The target was a bacterial helix-turn-helix domain protein: MTAPNEKDIRKKFGERLRYLRGIYKLSQEDLAHLCDLDRSYIGGVERGERNVSLLNIKKIADALSISPREFFDE

The starting nanobody, numbered sequentially along the chain, was: QVQLVESGGGLVQAGGSLRLSCAASGRTSSLFLMGWFRQAQGKEREFVATIRLVDAYTYYTNSVKGRFTISRDDATNTVYLQMNSLKPEDTAIYYCAAGEIILGRFRYSESYYKYWGQGTQVTVSS

The two are predicted to dock like this:
């Protein structure tokens, strides 16, 4: 069970990830392949259902050629 | 093929302002980033600022944060570098640079920019 504040943070991260993946025109499967992660994991992160790890944030940022800061900026 | 043309350089007193422009022409639909590098006499060319064209997201080198602003005219393929609070150490040739999408790792290095302008001189006197 996730506290409301934690759920909001995960949802915001997921929405931002979906946006960023979209501007690079990547499917969830494409991004997962680039990150060496499962497609289901990427999907869960984007839906706010997973607490993404620091290491995985870095893997995703590297795959998208962005600073990790972009996940937290609006 | 893309061509980049810079303008707006010149001589200005310390504390002053200049605005550089970079007009892109040719097959510009492939461009993902546009930005600015600079080279002072006797030094290596260094990254200054870049803008991601699809959403106008910006990155700056630390020494110019808060003083320089990169922006894009939505109606044209022109980017601007507004340089405020200029210092003598900002004196350099400023180059416009543009790059296409490079997956894997975002870089501020010259190797990720395929197209380059001829440069415009900015001189900041004390």
């Amino acid at each position: 069970m996730t506290a409301p504040n934690e759920k909001d943070i995960r949802k915001k991260f997921g929405e931002r990830l979906r946006y960023l993946r979209g501007i690079y025109k990547l499917s969830q499967e494409d991004l997962a392949h680039l990150c060496d992660l499962d497609r289901s994991y990427i999907g869960g992160v984007e839906r706010g259902e997973r607490n993404v790890s620091l290491l995985n944030i870095k893997k995703i940022a590297d795959a998208l050629s962005i600073s990790p800061r972009e996940f937290f900026d609006e | 093929q893309v061509q980049l043309v810079e303008s707006g350089g010149g001589l200005v007193q310390a504390g002053g302002s200049l605005r550089l422009s970079c007009a892109a022409s040719g097959r510009t639909s492939s461009l993902f980033l546009m930005g600015w590098f600079r080279q002072a006499q006797g030094k290596e060319r260094e990254f200054v600022a870049t803008i991601r064209l699809v959403d106008a997201y910006t990155y700056y080198t630390n020494s110019v944060k808060g003083r320089f602003t990169i922006s894009r005219d939505d109606a044209t393929n022109t980017v601007y570098l507004q340089m405020n609070s200029l210092k003598p150490e900002d004196t350099a040739i400023y180059y416009c640079a543009a790059g296409e999408i490079i997956l894997g790792r975002f870089r501020y290095s010259e190797s990720y920019y395929k197209y380059w302008g001829q440069g415009t001189q900015v001189t900041v006197s004390s």

All structures and effects on binding here came from computational prediction, and none was measured.

In round 1, swapping G104P and F106V into the starting template impaired predicted binding. In the binder's CDR3, G104 had made a backbone hydrogen bond to target S65, while F106 rested against target S65 and I66. The variant could not be placed reliably. Proline restricts the backbone and valine is much smaller than phenylalanine, so either change was a plausible cause.

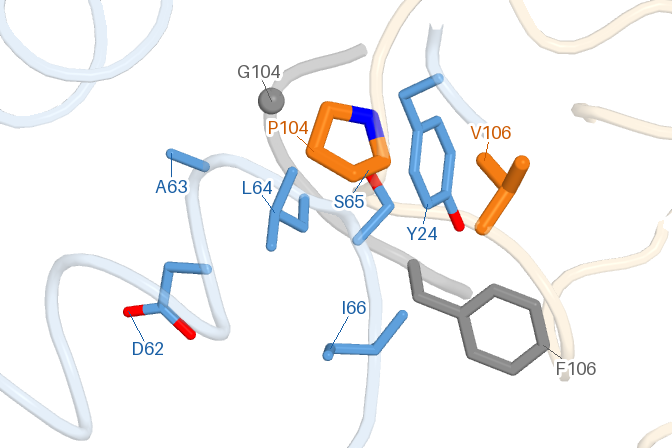
G104P and F106V overlaid on the template's pose near target S65 and I66, with old side chains gray, new ones orange and target residues blue. The close-ups each come from a single predicted structure, whose polar contacts are dashed; the description keeps to bonds found in a majority of the models.

Round 2 tried Y57S, and predicted binding suffered badly. This CDR2 tyrosine had lain against target E70 and D73, hydrogen bonding to the latter. Serine keeps a hydroxyl, but probably lacked the reach and ring surface to engage those acidic residues.

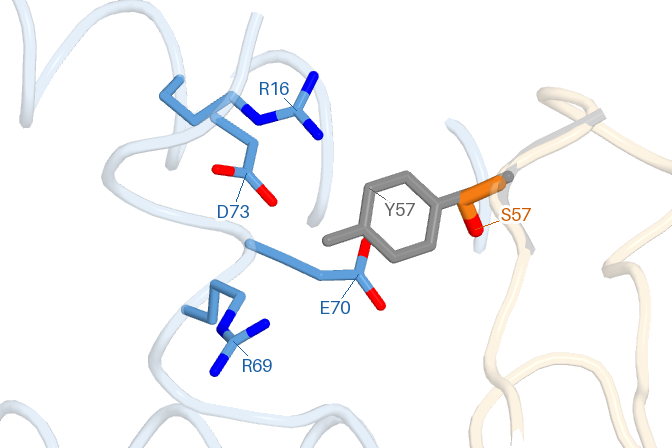
Y57S overlaid on the template's pose near target E70 and D73.

Taken alone in round 3, D55R was predicted to bind less tightly than the template. D55, in CDR2, had touched target Y19 and hydrogen bonded to it. Arginine is longer and oppositely charged, which may have been awkward with target R16 nearby.

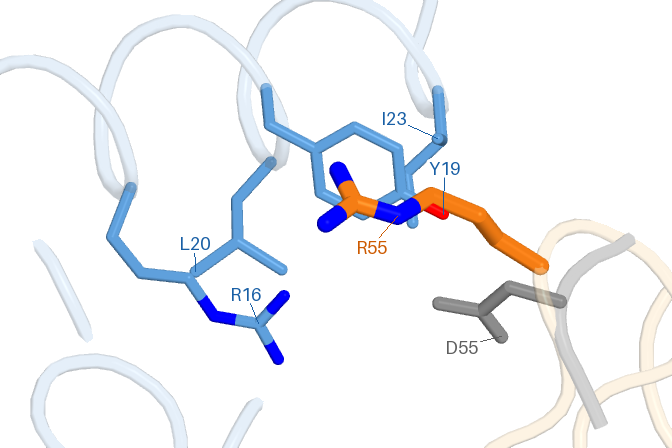
D55R overlaid on the template's pose near target R16, Y19 and I23.

With D55V in round 4, predicted binding went down sharply, and no convincing complex emerged. Valine is close to aspartate in size but cannot hydrogen bond through its side chain, which suggested that polarity mattered beside target Y19.

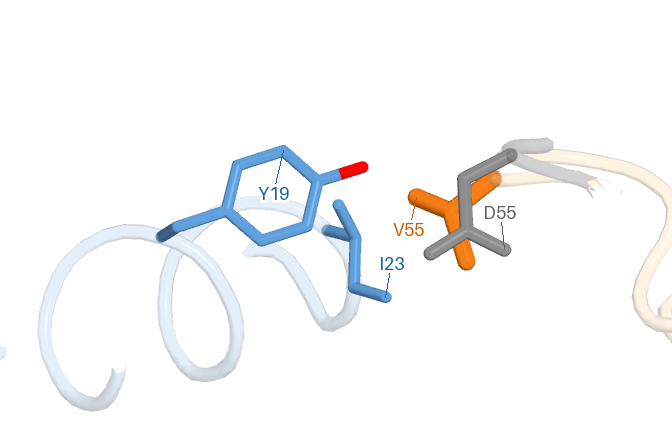
D55V overlaid on the template's pose beside target Y19 and I23.

In round 5, the model said Y59R with F106L weakened the interface. Y59, in CDR2, had packed against target S67 and E70, hydrogen bonding to the backbone of the first and also to the second. Leucine offered a smaller surface than F106 to target S65 and I66. The pose became uncertain, and the two effects could not be separated here.

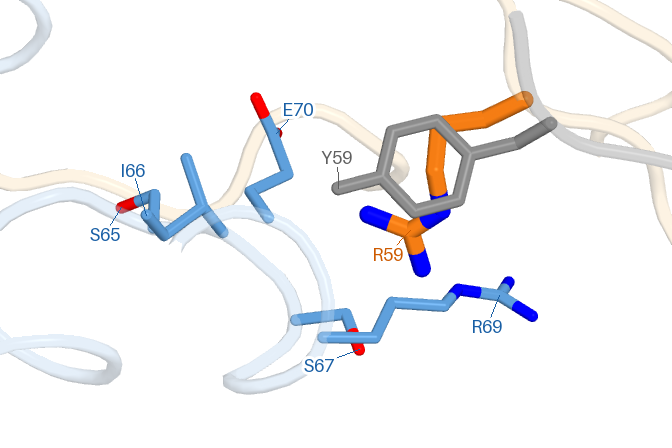
Y59R near target S67 and E70.

With R52N in round 6, the binder was expected to grip far worse. R52, in CDR2, had formed a salt bridge with target E70 and leaned on I23, despite lying near the positive R16. Short, neutral asparagine could supply neither the charge nor, presumably, the same packing.

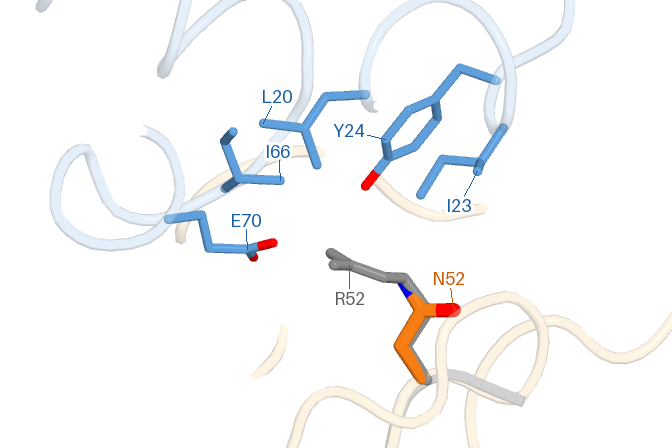
R52N overlaid on the template's pose near target I23, Y24 and E70.

Round 7 swapped I101V and I102E into CDR3, which hardly altered predicted binding. V101 settled against target Y24, which isoleucine had only grazed, while position 102 merely brushed target S65 before and after. That peripheral location probably explained why a new charge was tolerated. Neither change was kept.

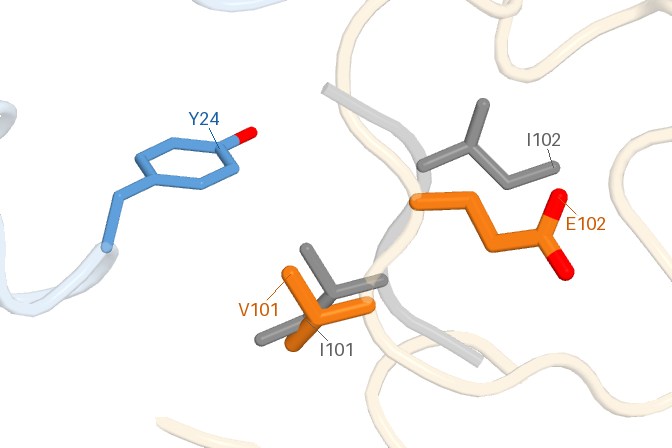
I101V and I102E, with target Y24.

Round 8 made F106V by itself, and predicted binding was essentially unaffected. Valine lost the ring's contacts with target S65 and I66, so these appeared dispensable, though the template stayed as it was. This pointed to G104P as the likelier problem in round 1.

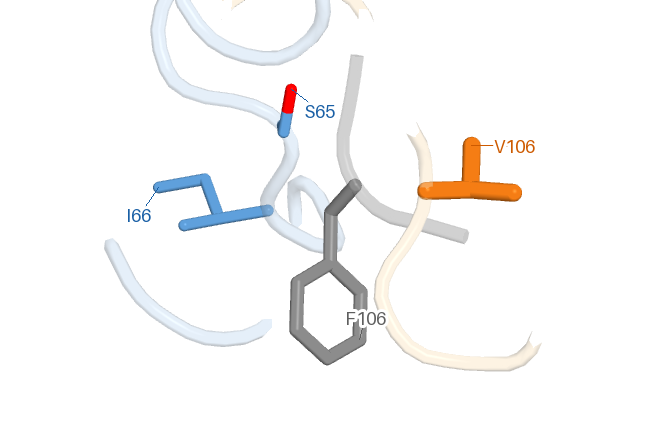
F106V beside target S65 and I66.

In round 9, the V54T variant was modelled as binding less tightly, with no dependable pose. V54, in CDR2, had rested on target I23. Threonine has almost the same shape but trades a methyl for a hydroxyl, likely a poor exchange against a hydrocarbon side chain.

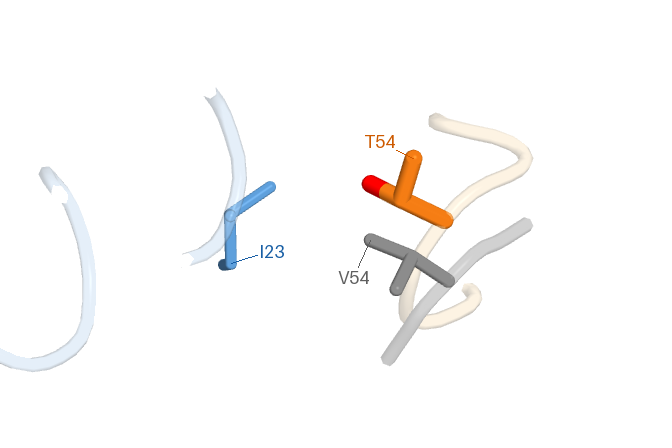
V54T beside target I23.

With Y59R alone in round 10, predicted binding went down, so this change could have accounted for round 5. Arginine might have seemed a natural partner for target E70, but no reliable pose supported that pairing. A flexible, charged chain was apparently a poor substitute for the aromatic ring.

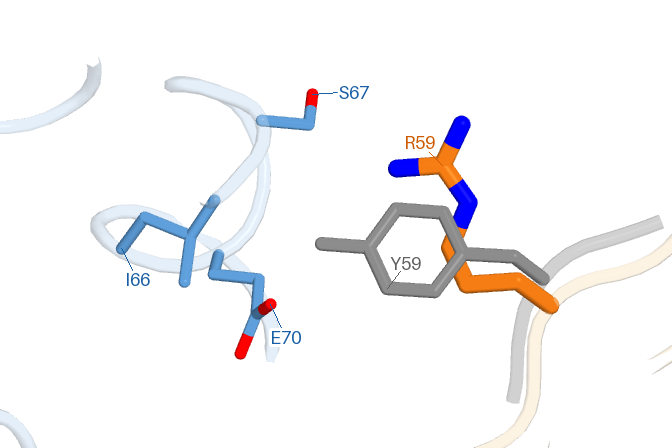
Y59R near target I66, S67 and E70.

For round 11, the model said D55F with G104L weakened the interface. Both added hydrophobic bulk where the template had hydrogen bonds, from D55 to target Y19 and from the G104 backbone to target S65. Lost polarity or crowding could have been responsible, but the complex was too uncertain to tell.

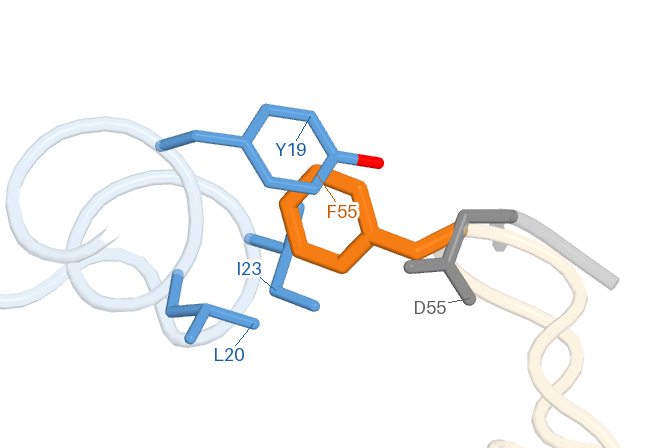
D55F overlaid on the template's pose near target Y19, L20 and I23.

With D55F and G104A in round 12, the predicted grip was worse. Putting just a methyl at 104 did not restore a credible pose. Either phenylalanine was unsuitable beside target Y19, in line with the other replacements of D55, or the turn at target S65 needed glycine, or both.

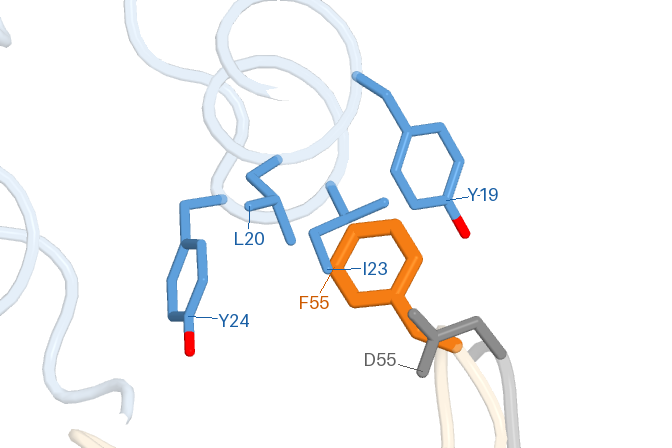
D55F overlaid on the template's pose near target Y19, I23 and Y24.

Swapped in for round 13, I101L and F106S boosted predicted binding, and this became the template. L101 packed against target Y24, where isoleucine had made only glancing contact. S106 gave up the contacts with target S65 and I66, and binder Y59 lost its hold on target S67. Leucine's fit against the tyrosine ring may have helped, but neither change was isolated, and V101 had also reached Y24 without an overall gain.

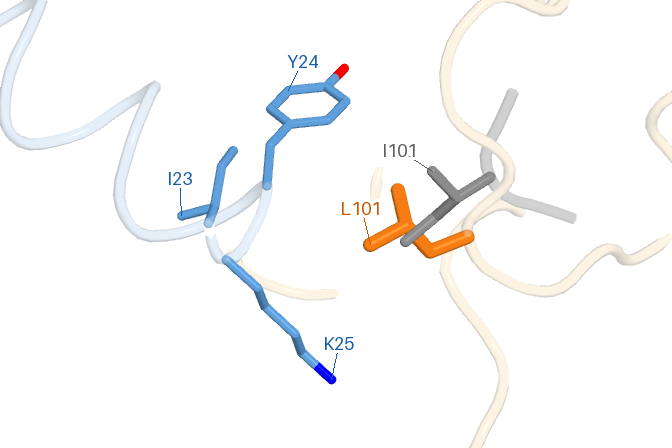
I101L near target I23, Y24 and K25.

Round 14 tried R52Y, and predicted binding suffered heavily. Tyrosine had ample surface to offer target I23 but could not reproduce the salt bridge to E70. With both a small and a large neutral replacement faring poorly, arginine's charge looked important.

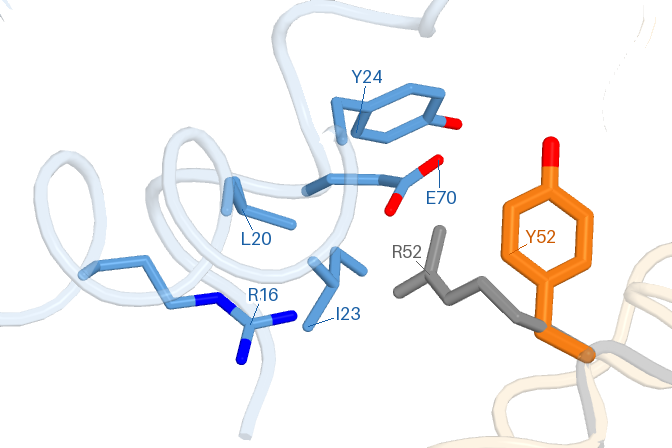
R52Y overlaid on the template's pose near target I23, Y24 and E70.

Round 15 combined R52E, Y57W and R105H, a variant expected to bind far less tightly. Position 52 now brought a negative charge to its former partner, target E70, and a bulkier ring replaced the tyrosine at target E70 and D73. R105, in CDR3, had by then only skimmed target S65. The charge reversal was the obvious suspect, though no trustworthy pose confirmed it.

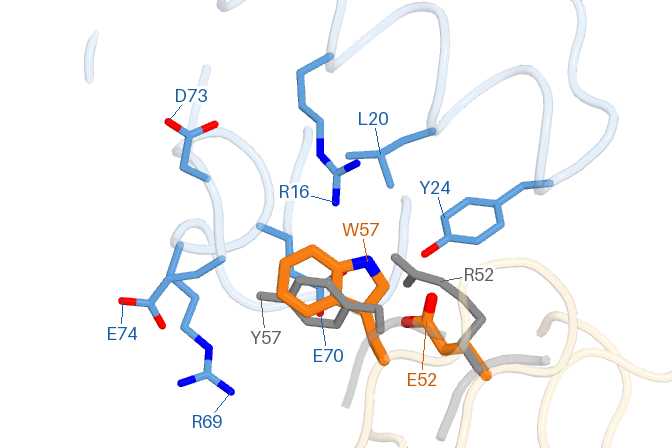
Y57W and R52E near target R16, E70 and D73.

With R52Y and Y57N in round 16, predicted binding dropped steeply. The pair removed both the salt bridge and the ring that had engaged target E70. Since R52Y was already very damaging alone, this said little about asparagine at 57.

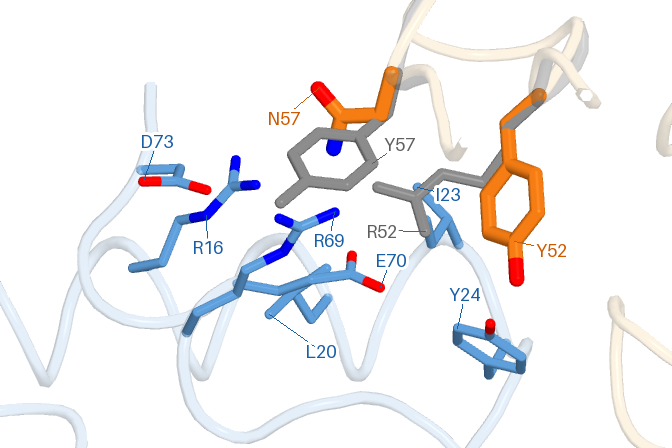
R52Y and Y57N overlaid on the template's pose near target I23, E70 and D73.

In round 17, the model said V54P with L101P weakened the interface. P54 still sat on target I23, but P101 no longer held the contact that leucine had made with target Y24. Proline may have been too short there, or may have bent CDR3 unfavorably.

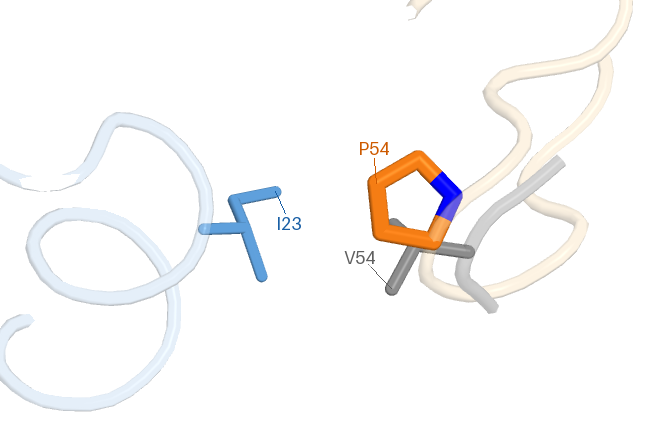
V54P beside target I23.

With V54P alone in round 18, the predicted grip was better, which implicated L101P in the previous loss. Proline kept the nonpolar contact with target I23. Meanwhile binder F32, in CDR1, gained contact with I23, and binder R52 packed against target Y24 and hydrogen bonded to it. Framework K65 of the binder moved away from the like charge of target R69, although binder R107 lost a salt bridge to E70. A stiffer CDR2 may have positioned these residues better, and V54P joined the template.

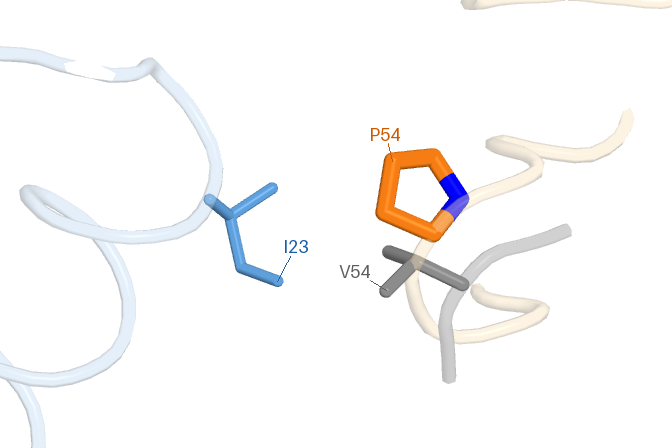
V54P with target I23.

Round 19 swapped in Y57H, Y59W and R107P, which boosted predicted binding, and all were kept. H57 still lay against target E70 but hydrogen bonded to it instead of D73. W59 traded tyrosine's hydrogen bond and packing at E70 for light touches on target Y24 and E70. In CDR3, P107 lost arginine's hydrogen bond to the target S65 backbone, while L101 gained contact with target K25. Histidine's polar ring plausibly suited the glutamate, but the contacts did not fully explain the gain, and no single change could be credited.

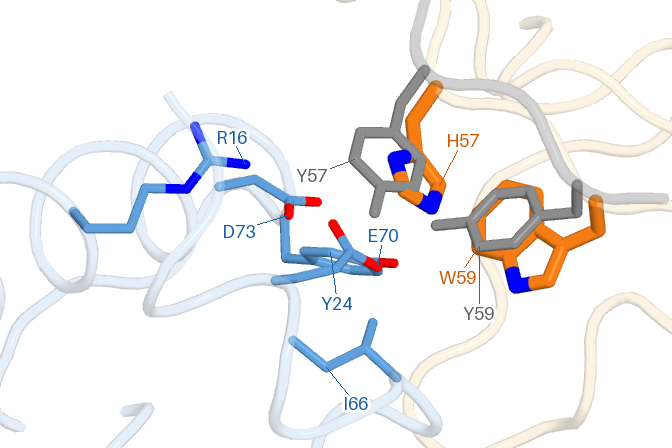
Y57H and Y59W near target Y24, E70 and D73.

That variant was the best overall, with a confidently modelled interface and far better predicted binding than the start. It carried V54P, Y57H, Y59W, I101L, F106S and R107P.

Its sequence was: QVQLVESGGGLVQAGGSLRLSCAASGRTSSLFLMGWFRQAQGKEREFVATIRLPDAHTWYTNSVKGRFTISRDDATNTVYLQMNSLKPEDTAIYYCAAGELILGRSPYSESYYKYWGQGTQVTVSS

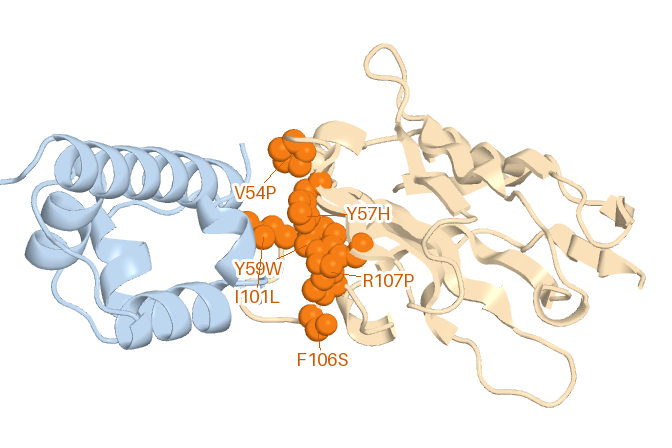
The final complex, with the target pale blue, the binder pale orange and the changed side chains as orange spheres.

Overall, the predictions favored covering target I23 and Y24, at the end of a helix, with nonpolar side chains. Binder F32 contacted both, while L101 and L103 lay on Y24 and extended to target K25 and L26, respectively. Beside that patch, target E70 was best served by arginine at binder position 52, which also engaged I23 and Y24, and by a hydrogen-bonding ring, histidine or tyrosine, at 57.

The favored designs also had proline at 54, an aromatic residue at 59 and glycine at 104, whose backbone bonded to target S65. Aspartate remained the preference at 55, although it ended up against target I23 without its original Y19 hydrogen bond. Positions 102, 106 and 107 looked more forgiving. The predictions argued against replacing R52 or D55, and against threonine at 54, serine at 57, arginine at 59 and probably proline at 101 or 104.